# Shaping a nanobody against a DUF1573 protein

The target is a DUF1573 domain-containing protein from Flavobacteriaceae.

Target sequence: MKLKYILVSSLLLAFVFSMAQDKGSLVFDNTVCNYGTLKYGEYAECEFNFTNNGKSDLLINSVKSNSRSLTFKLTDSLILKNQKGKLIVIYDTNDEGPIRKTITIFSDGEPSVYTLSLKGRVLPKP

Starting nanobody, numbered sequentially: EVQLVESGGGLVQPGGSLRLSCAASGRTSITRSMGWYRQAPGKGRELVAGIYSNGGRTGYADSVKGRFTISRDNAKNTLYLQMNSLRPEDTAVYYCAFIHLLVSRNELDAETYWGQGTLVTVSS

Predicted complex (target, then binder):
């Protein structure tokens, strides 16, 4: 790389860093929750506790799953610096068999995406 | 639907005070979190103060701690921001935001409703 391009590249990088905004960042107490072995029709929930340990506030934009057997509860989507939050994941135990599901959390933080996992099994209908 | 109307902005000298209000109407019984954001010219929108639905906990950006106080009147569906010891760097358009959680099967989305903004200018 020619010297003038190296200098310009270094200046652009420094400029980008100086304009970067502080962002929130979630730290989860656990990223995997195991429901264990559940009876068909039993009430089942998993709990994911987290803290915004970043440099700014964080907004959770959405929580999505690859499974239609989940229902989410989230007390607050706005998580101020050093504040805690909780995601509750209710599993529909009319859906028999192995539980092996992924939850994706989208946010305006860094990282902007978090992945959580659910494990367990629902016994067959009696 | 939620509608938000901010008021209370204006021109004030450094060290002065202003009280912003945000009146909410419409579907307000499911409001989860409320906050005040600000946007200075050429800057991104930043959270200044937030108030949570569970127990009314509050939080503040470091730049305004000890000077700004967020509060709400649930009977009037109104959010307030008391701004004391104002500085020129507090000059911005201030927006209130109400955040709803929309829950469906396998999905939860945060829907943010914004007011029109109210200008606060801190200048000699």
């Amino acid at each position: 790389m020619k010297l003038k391009y190296i200098l310009v590249s270094s200046l652009l990088l420094a400029f980008v860093f100086s304009m970067a905004q502080d962002k929130g960042s979630l730290v989860f107490d656990n990223t995997v929750c195991n429901y264990g072995t559940l009876k068909y029709g039993e009430y089942a929930e998993c709990e994911f506790n987290f803290t915004n340990n970043g440099k700014s506030d964080l907004l959770i934009n959405s929580v999505k799953s690859n499974s239609r057997s989940l229902t989410f509860k989230l007390t607050d989507s706005l998580i101020l610096k050093n504040q805690k939050g909780k995601l509750i994941v209710i599993y529909d135990t009319n859906d028999e068999g192995p539980i092996r599901k992924t939850i994706t959390i989208f946010s305006d933080g860094e990282p902007s995406v978090y992945t959580l996992s659910l494990k367990g099994r629902v016994l067959p209908k009696p | 639907e939620v509608q938000l109307v901010e008021s209370g902005g204006g021109l004030v000298q450094p060290g002065g005070s202003l009280r912003l209000s945000c009146a909410a109407s419409g579907r307000t019984s499911i409001t989860r979190s409320m906050g005040w954001y600000r946007q200075a010219p050429g800057k991104g929108r930043e959270l200044v103060a937030g108030i949570y639905s569970n127990g009314g906990r509050t939080g503040y950006a470091d730049s305004v701690k000890g000077r700004f106080t967020i509060s709400r009147d649930n009977a009037k569906n109104t959010l307030y921001l008391q701004m004391n010891s104002l500085r020129p760097e507090d000059t911005a358009v201030y927006y209130c935001a109400f955040i709803h959680l929309l829950v469906s099967r396998n999905e939860l989305d945060a829907e943010t409703y914004w007011g029109q903004g109210t200008l606060v200018t801190v200048s000699s």

Nothing here is measured experimentally: all structures and binding effects are computational predictions.

## Contacts across the CDR loops

The first variant puts aspartate in place of Arg32, a CDR1 residue that grazes target Leu74, Thr75 and Asp76. The modeled complex suggests that this mutation leaves binding about the same, so the starting design remains the reference. Asp32 finds no lasting partner. Binder Ser53 gains a hydrogen bond to the target's Thr75 backbone and binder Glu107 a salt bridge with target Lys64, while binder Ser33 leaves target Leu78. These changes may cancel out.

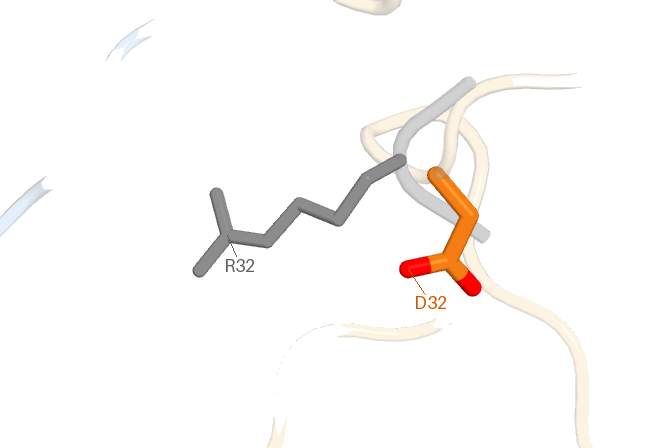
Aspartate in place of Arg32, with the old binder laid onto the new pose (old side chains are gray, new ones orange and target residues blue, though none is near enough to draw here). In every panel, a dashed line is a polar contact in that particular model; the text follows the consensus of the predictions, so the two can differ.

In CDR3, proline goes in place of Arg105 and glycine in place of Asn106. Arg105 lies against the like-charged target Arg68. Asn106 pairs its backbone with target Ser65 and Leu70 and rests on Ser67 and Arg68. Predicted binding after these mutations is far weaker. No reliable pose emerges, so contacts cannot explain the loss.

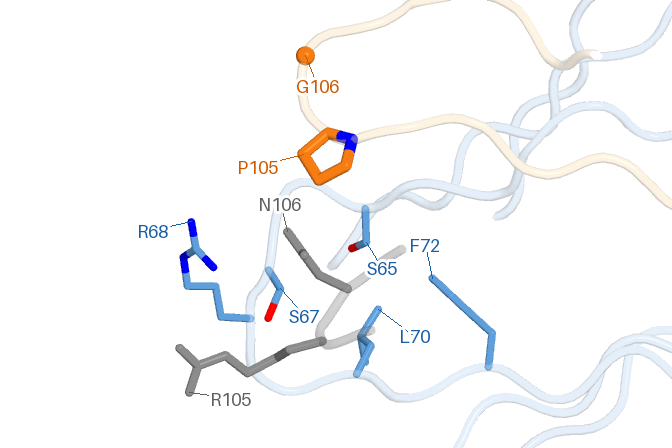
Proline 105 and glycine 106, laid onto the earlier pose, near target Ser65, Arg68 and Leu70.

The next variant has alanine in place of both Ser53 and Gly59, CDR2 residues that brush target Asp76 and Leu80, respectively. The pair greatly weakens predicted affinity, and the model cannot place the binder with confidence. Losing a hydroxyl or glycine's backbone freedom could matter, but the effects are not separated.

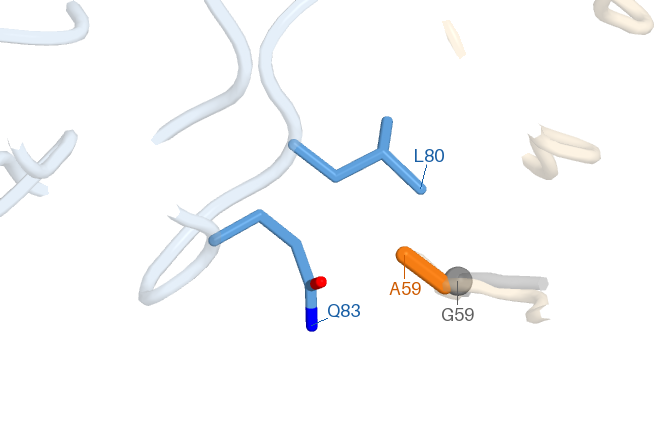
Alanine in place of Gly59, laid onto the earlier pose, near target Leu80 and Gln83.

Tyrosine now goes in place of both Gly59 and Asn106, with leucine in place of Ile99, a CDR3 residue seated on target Leu59 and Leu78. The model suggests that binding loosens sharply versus the reference. The pose is again uncertain, though bulky rings in place of smaller residues could crowd the interface.

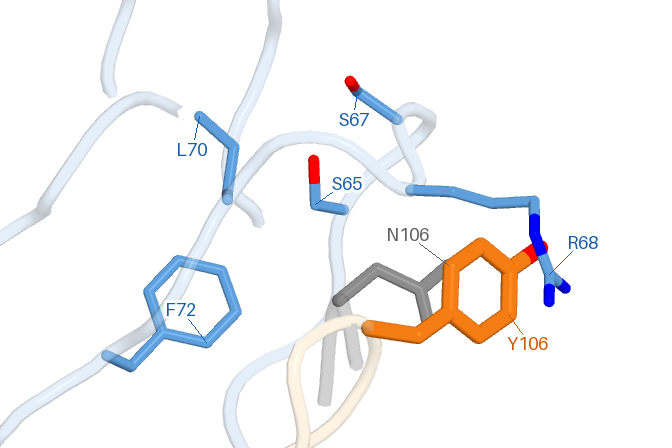
Tyrosine in place of Asn106, near target Ser65, Ser67, Arg68 and Leu70.

Another variant has only aspartate in place of Ile99, against the same target leucines. Binding afterward is predicted to be much weaker, with no dependable pose. The likely cost is stripping a carboxylate of its water in a nonpolar patch that offers it no partner.

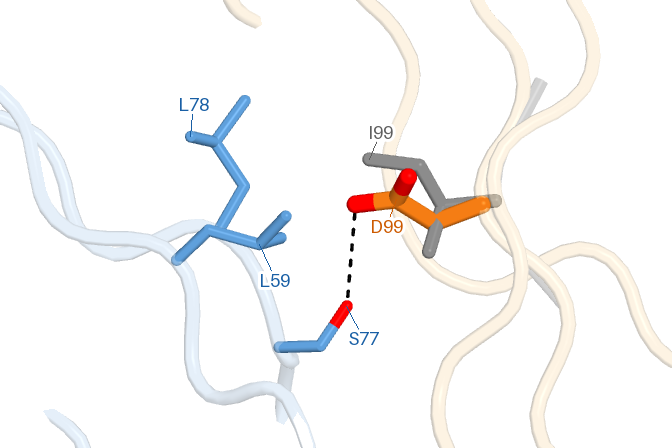
Aspartate in place of Ile99, beside target Leu59 and Leu78.

## CDR3 backbone pairing and the leucine patches

Proline in place of Arg105 and glycine in place of Asn106 return, joined by threonine in place of Asp109, which skims target Asn61, Ser62 and Lys64. This combination improves predicted affinity and becomes the reference. Pro105 rests on target Arg68 without charge repulsion, and Gly106 keeps the backbone pairing with target Ser65 and Leu70. Only Thr109 distinguishes this variant from the earlier proline and glycine pair, so it matters in this setting. Its faint contacts do not show why, though it may help the loop's shape.

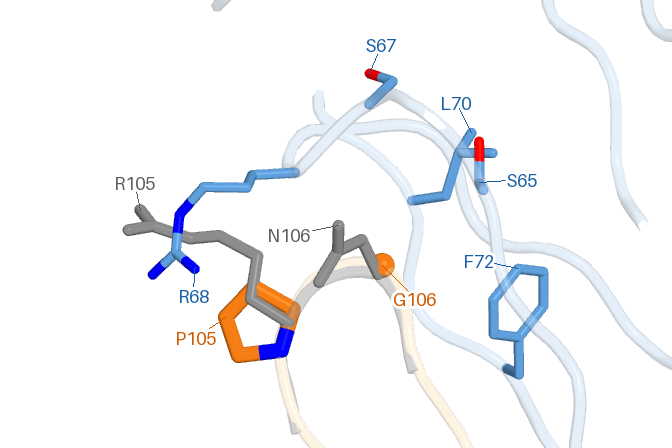
Proline in place of Arg105 and glycine in place of Asn106, near target Ser65, Arg68 and Leu70.

In CDR2, valine goes in place of Tyr52, which lies on target Asp76 and Leu80 and hydrogen-bonds to the Leu80 backbone. The modeled complex suggests much tighter binding, and this variant becomes the reference. Val52 gives up the hydrogen bond but packs against target Leu78 as well as Asp76 and Leu80. A compact, branched side chain probably fits these leucines better than a ring does.

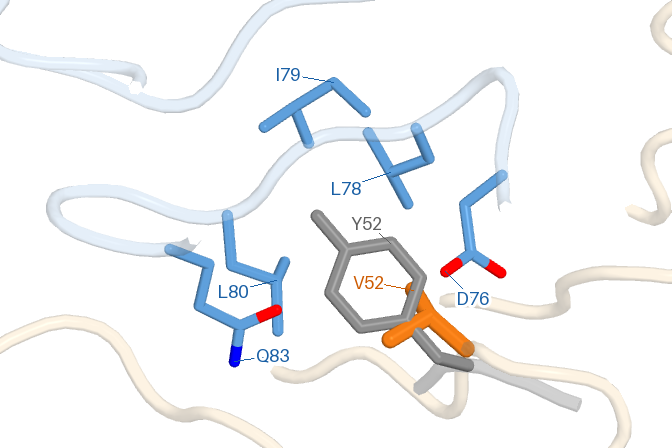
Valine in place of Tyr52, among target Asp76, Leu78 and Leu80.

Next come arginine in place of Pro105, beside target Arg68, and isoleucine in place of Leu108, which pairs its backbone with target Val63 and nestles among Val63, Phe72 and Leu74. Computed binding after these mutations is about the same, and the reference stands. Ile108 reproduces the leucine's contacts. Arg105 bonds to the target's Arg68 backbone and forms a salt bridge with its Asp92, so proline appears not to be essential.

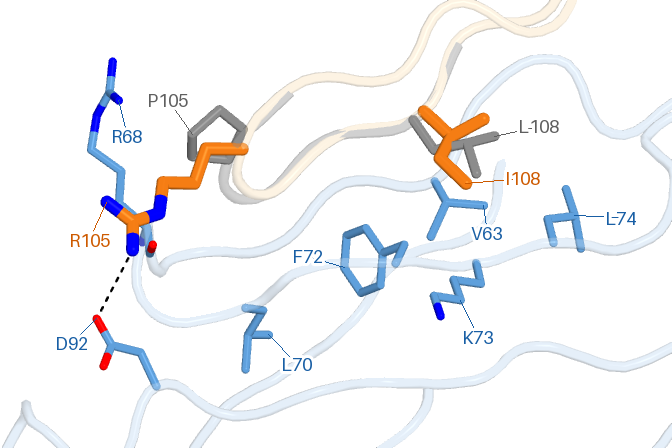
Arginine in place of Pro105 and isoleucine in place of Leu108, with target Val63, Arg68, Phe72 and Asp92.

The following variant has tyrosine in place of Arg32, tryptophan in place of Val52 and valine in place of Gly59. Arg32 and Gly59 only graze the target, whereas Val52 sits on its leucines. The set sharply lowers predicted affinity. Tyr32 has no steady partner, and Val59 reaches target Leu80. Trp52 hydrogen-bonds to target Asp76 but leaves the leucines, while binder Ser53 loses the hydrogen bonds it makes to Asp76 in the reference. This fits a preference for compactness at 52, although the other mutations may contribute.

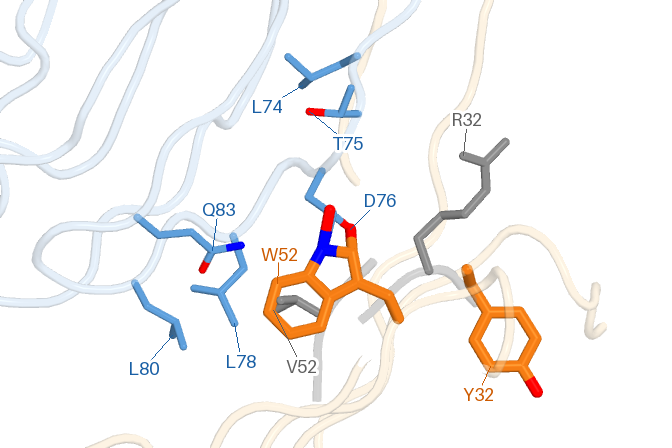
Tyrosine in place of Arg32 and tryptophan in place of Val52, near target Asp76, Leu78 and Leu80.

Back in CDR3, tyrosine goes in place of both Leu101 and Leu108, and isoleucine in place of Glu107. Both leucines touch target Leu74, and Glu107 lies along target Lys64. The modeled complex suggests that these mutations loosen binding. Tyr108 keeps the old contacts and adds target Ser77, but Tyr101 loses steady contact and Ile107 leaves the lysine. Those losses plausibly outweigh the gain.

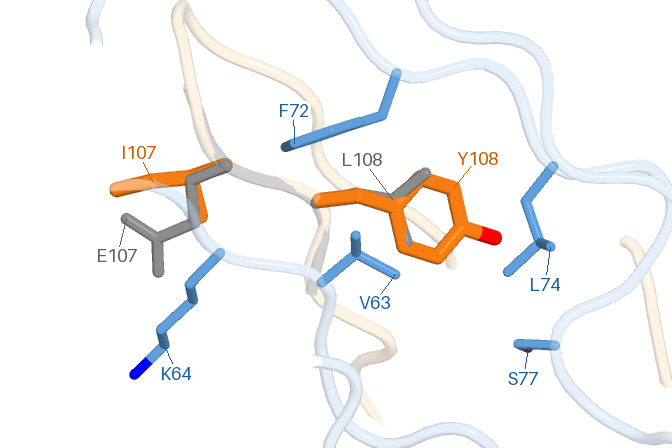
Tyrosine in place of Leu108 and isoleucine in place of Glu107, near target Val63, Lys64, Phe72 and Leu74.

## The target's Asp76 loop and its surroundings

Aspartate in place of Arg32 now comes with alanine in place of Ser33. Arg32 brushes target Leu74, and Ser33 rests on target Leu78. Predicted binding after this pair is stronger, making it the reference. Asp32 hydrogen-bonds to the side chain and backbone of target Ser77, despite the like charge of nearby Asp76. Ala33 stays on target Leu78, which may suit its nonpolar methyl. Asp32 alone makes little difference in the starting design, so any benefit probably depends on Ala33 or the mutations already kept.

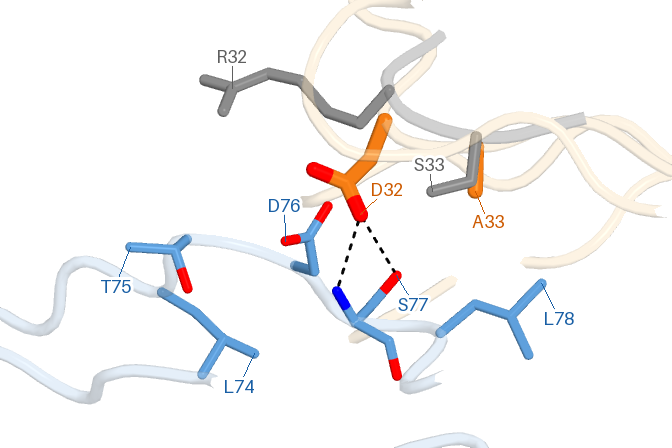
Aspartate in place of Arg32 and alanine in place of Ser33, beside target Asp76, Ser77 and Leu78.

The next variant has threonine in place of both Ser53 and Ala110, and serine in place of Gly106. Ser53 bonds to target Asp76, while Gly106 and Ala110 pair backbones with the target, the latter at Asn61. Together they reduce computed affinity. The backbone pairing survives, and binder Arg57 gains a salt bridge with target Asp76. However, Thr53 loses steady contact and binder Ile99 slips off target Leu78, which may explain the decline.

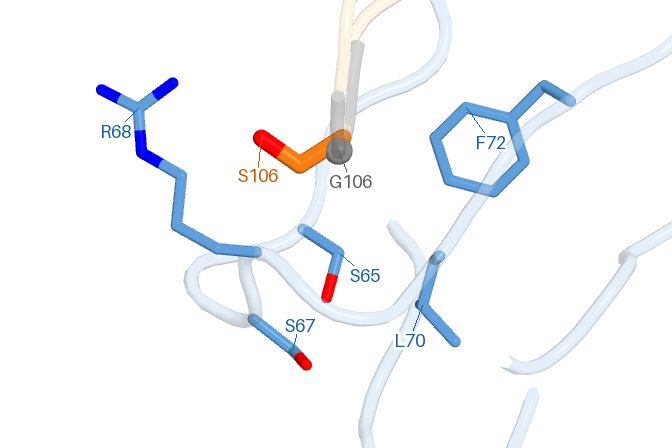
Serine in place of Gly106, near target Ser65, Arg68 and Leu70.

Alanine then goes in place of Arg57, phenylalanine in place of Ile99 and isoleucine in place of Leu101. In the reference, these rest on target Gln83, the Leu59 and Leu78 patch, and Ser77, respectively. The model suggests far looser binding. Phe99 and Ile101 still make contact, but Ala57 hardly does, and binder Asp32 loses its bonds to target Ser77. The larger ring may displace CDR1, though no mutation is isolated.

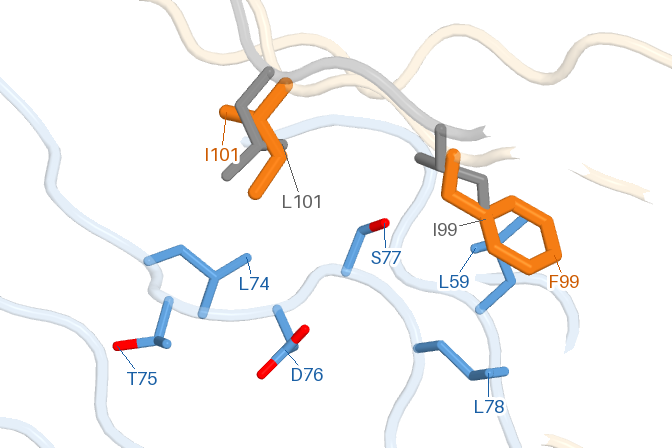
Phenylalanine in place of Ile99 and isoleucine in place of Leu101, near target Leu59, Ser77 and Leu78.

Alanine in place of Arg57, on target Gln83, is next paired with arginine in place of Asn54, which has no regular target partner. Binding after these mutations is expected to be weaker. Both new residues only skim the target. Binder Ser53 lets go of target Asp76 and binder Ile99 of target Leu78, suggesting a disturbed fit.

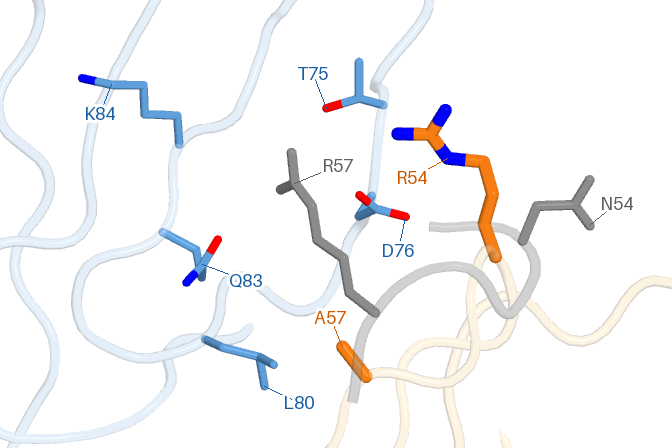
Arginine in place of Asn54 and alanine in place of Arg57, near target Asp76, Leu80 and Gln83.

Arginine in place of the unengaged Asn54 also appears with isoleucine in place of Leu101, which touches target Ser77. This pairing lowers predicted affinity. Ile101 keeps that contact, and binder Arg54 and Arg57 form salt bridges with target Asp76. Yet the same Ser53 and Ile99 contacts vanish, and exposed salt bridges apparently do not compensate.

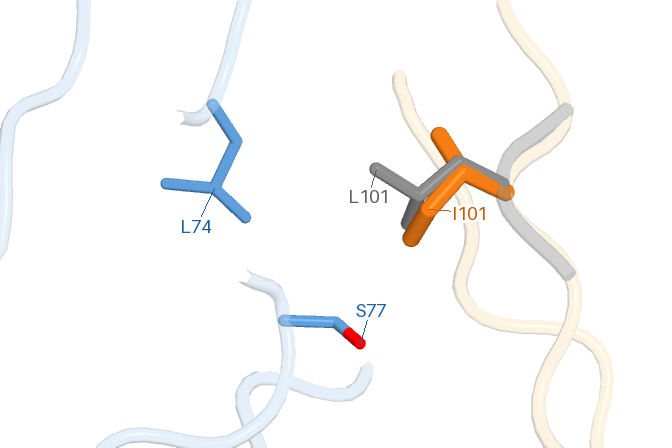
Isoleucine in place of Leu101, beside target Leu74 and Ser77.

Another variant has asparagine in place of Ser104, which grazes target Leu70, and phenylalanine in place of both Gly106 and Leu108, which pair backbones with the target. The modeled complex suggests much looser binding than the reference. The pose shifts, and Asn104 has no stable partner. Phe106 lies on target Arg68 without the backbone pairing, Phe108 loses target Phe72, and binder Ser53 releases target Asp76. The rings probably push CDR3 out of position.

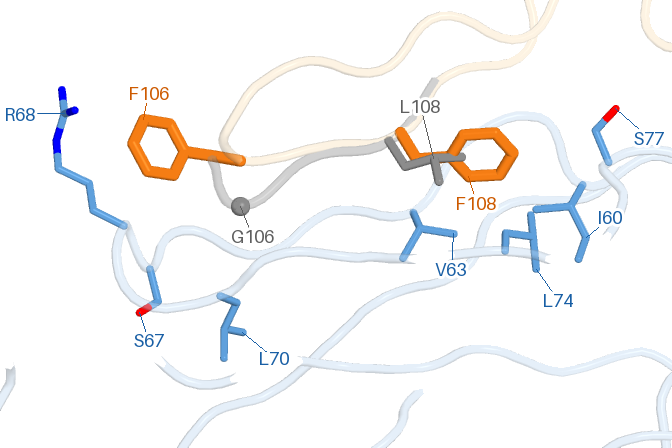
Phenylalanine in place of Gly106 and Leu108, near target Val63, Arg68, Leu70 and Leu74.

## What the interface asks for

The best design carries Asp32, Ala33, Val52, Pro105, Gly106 and Thr109. It has a confidently modeled interface and is predicted to bind far better than the start.

Final nanobody: EVQLVESGGGLVQPGGSLRLSCAASGRTSITDAMGWYRQAPGKGRELVAGIVSNGGRTGYADSVKGRFTISRDNAKNTLYLQMNSLRPEDTAVYYCAFIHLLVSPGELTAETYWGQGTLVTVSS

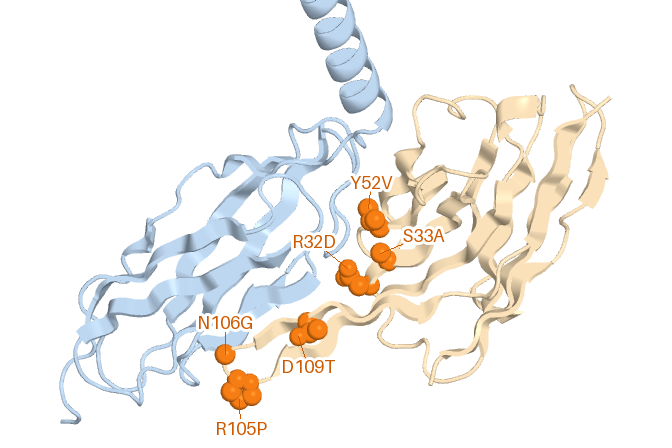
The final complex, with the target pale blue, the binder pale orange and the changed side chains as orange spheres.

The predictions favor a CDR3 that pairs its backbone with the target through binder positions 106, 108 and 110. That means glycine at 106, accompanied by Thr109, and leucine or isoleucine at 108 against target Val63, Phe72 and Leu74. They also favor modest nonpolar side chains, binder Ala33, Val52 and Ile99, on the patch formed by target Leu59, Leu78 and Leu80.

Around these, the favored design hydrogen-bonds binder Asp32 to target Ser77 and binder Ser53 to target Asp76. It keeps binder Arg57 on target Gln83, Glu107 on target Lys64, and the framework's Asp62 in a salt bridge with target Lys81.

The predictions argue against a carboxylate at binder position 99 and a ring at 52. With less certainty, since these mutations come in groups, they disfavor rings at 99 or 106, enlarging Gly59, and trading Ser53's hydrogen bonds for salt bridges.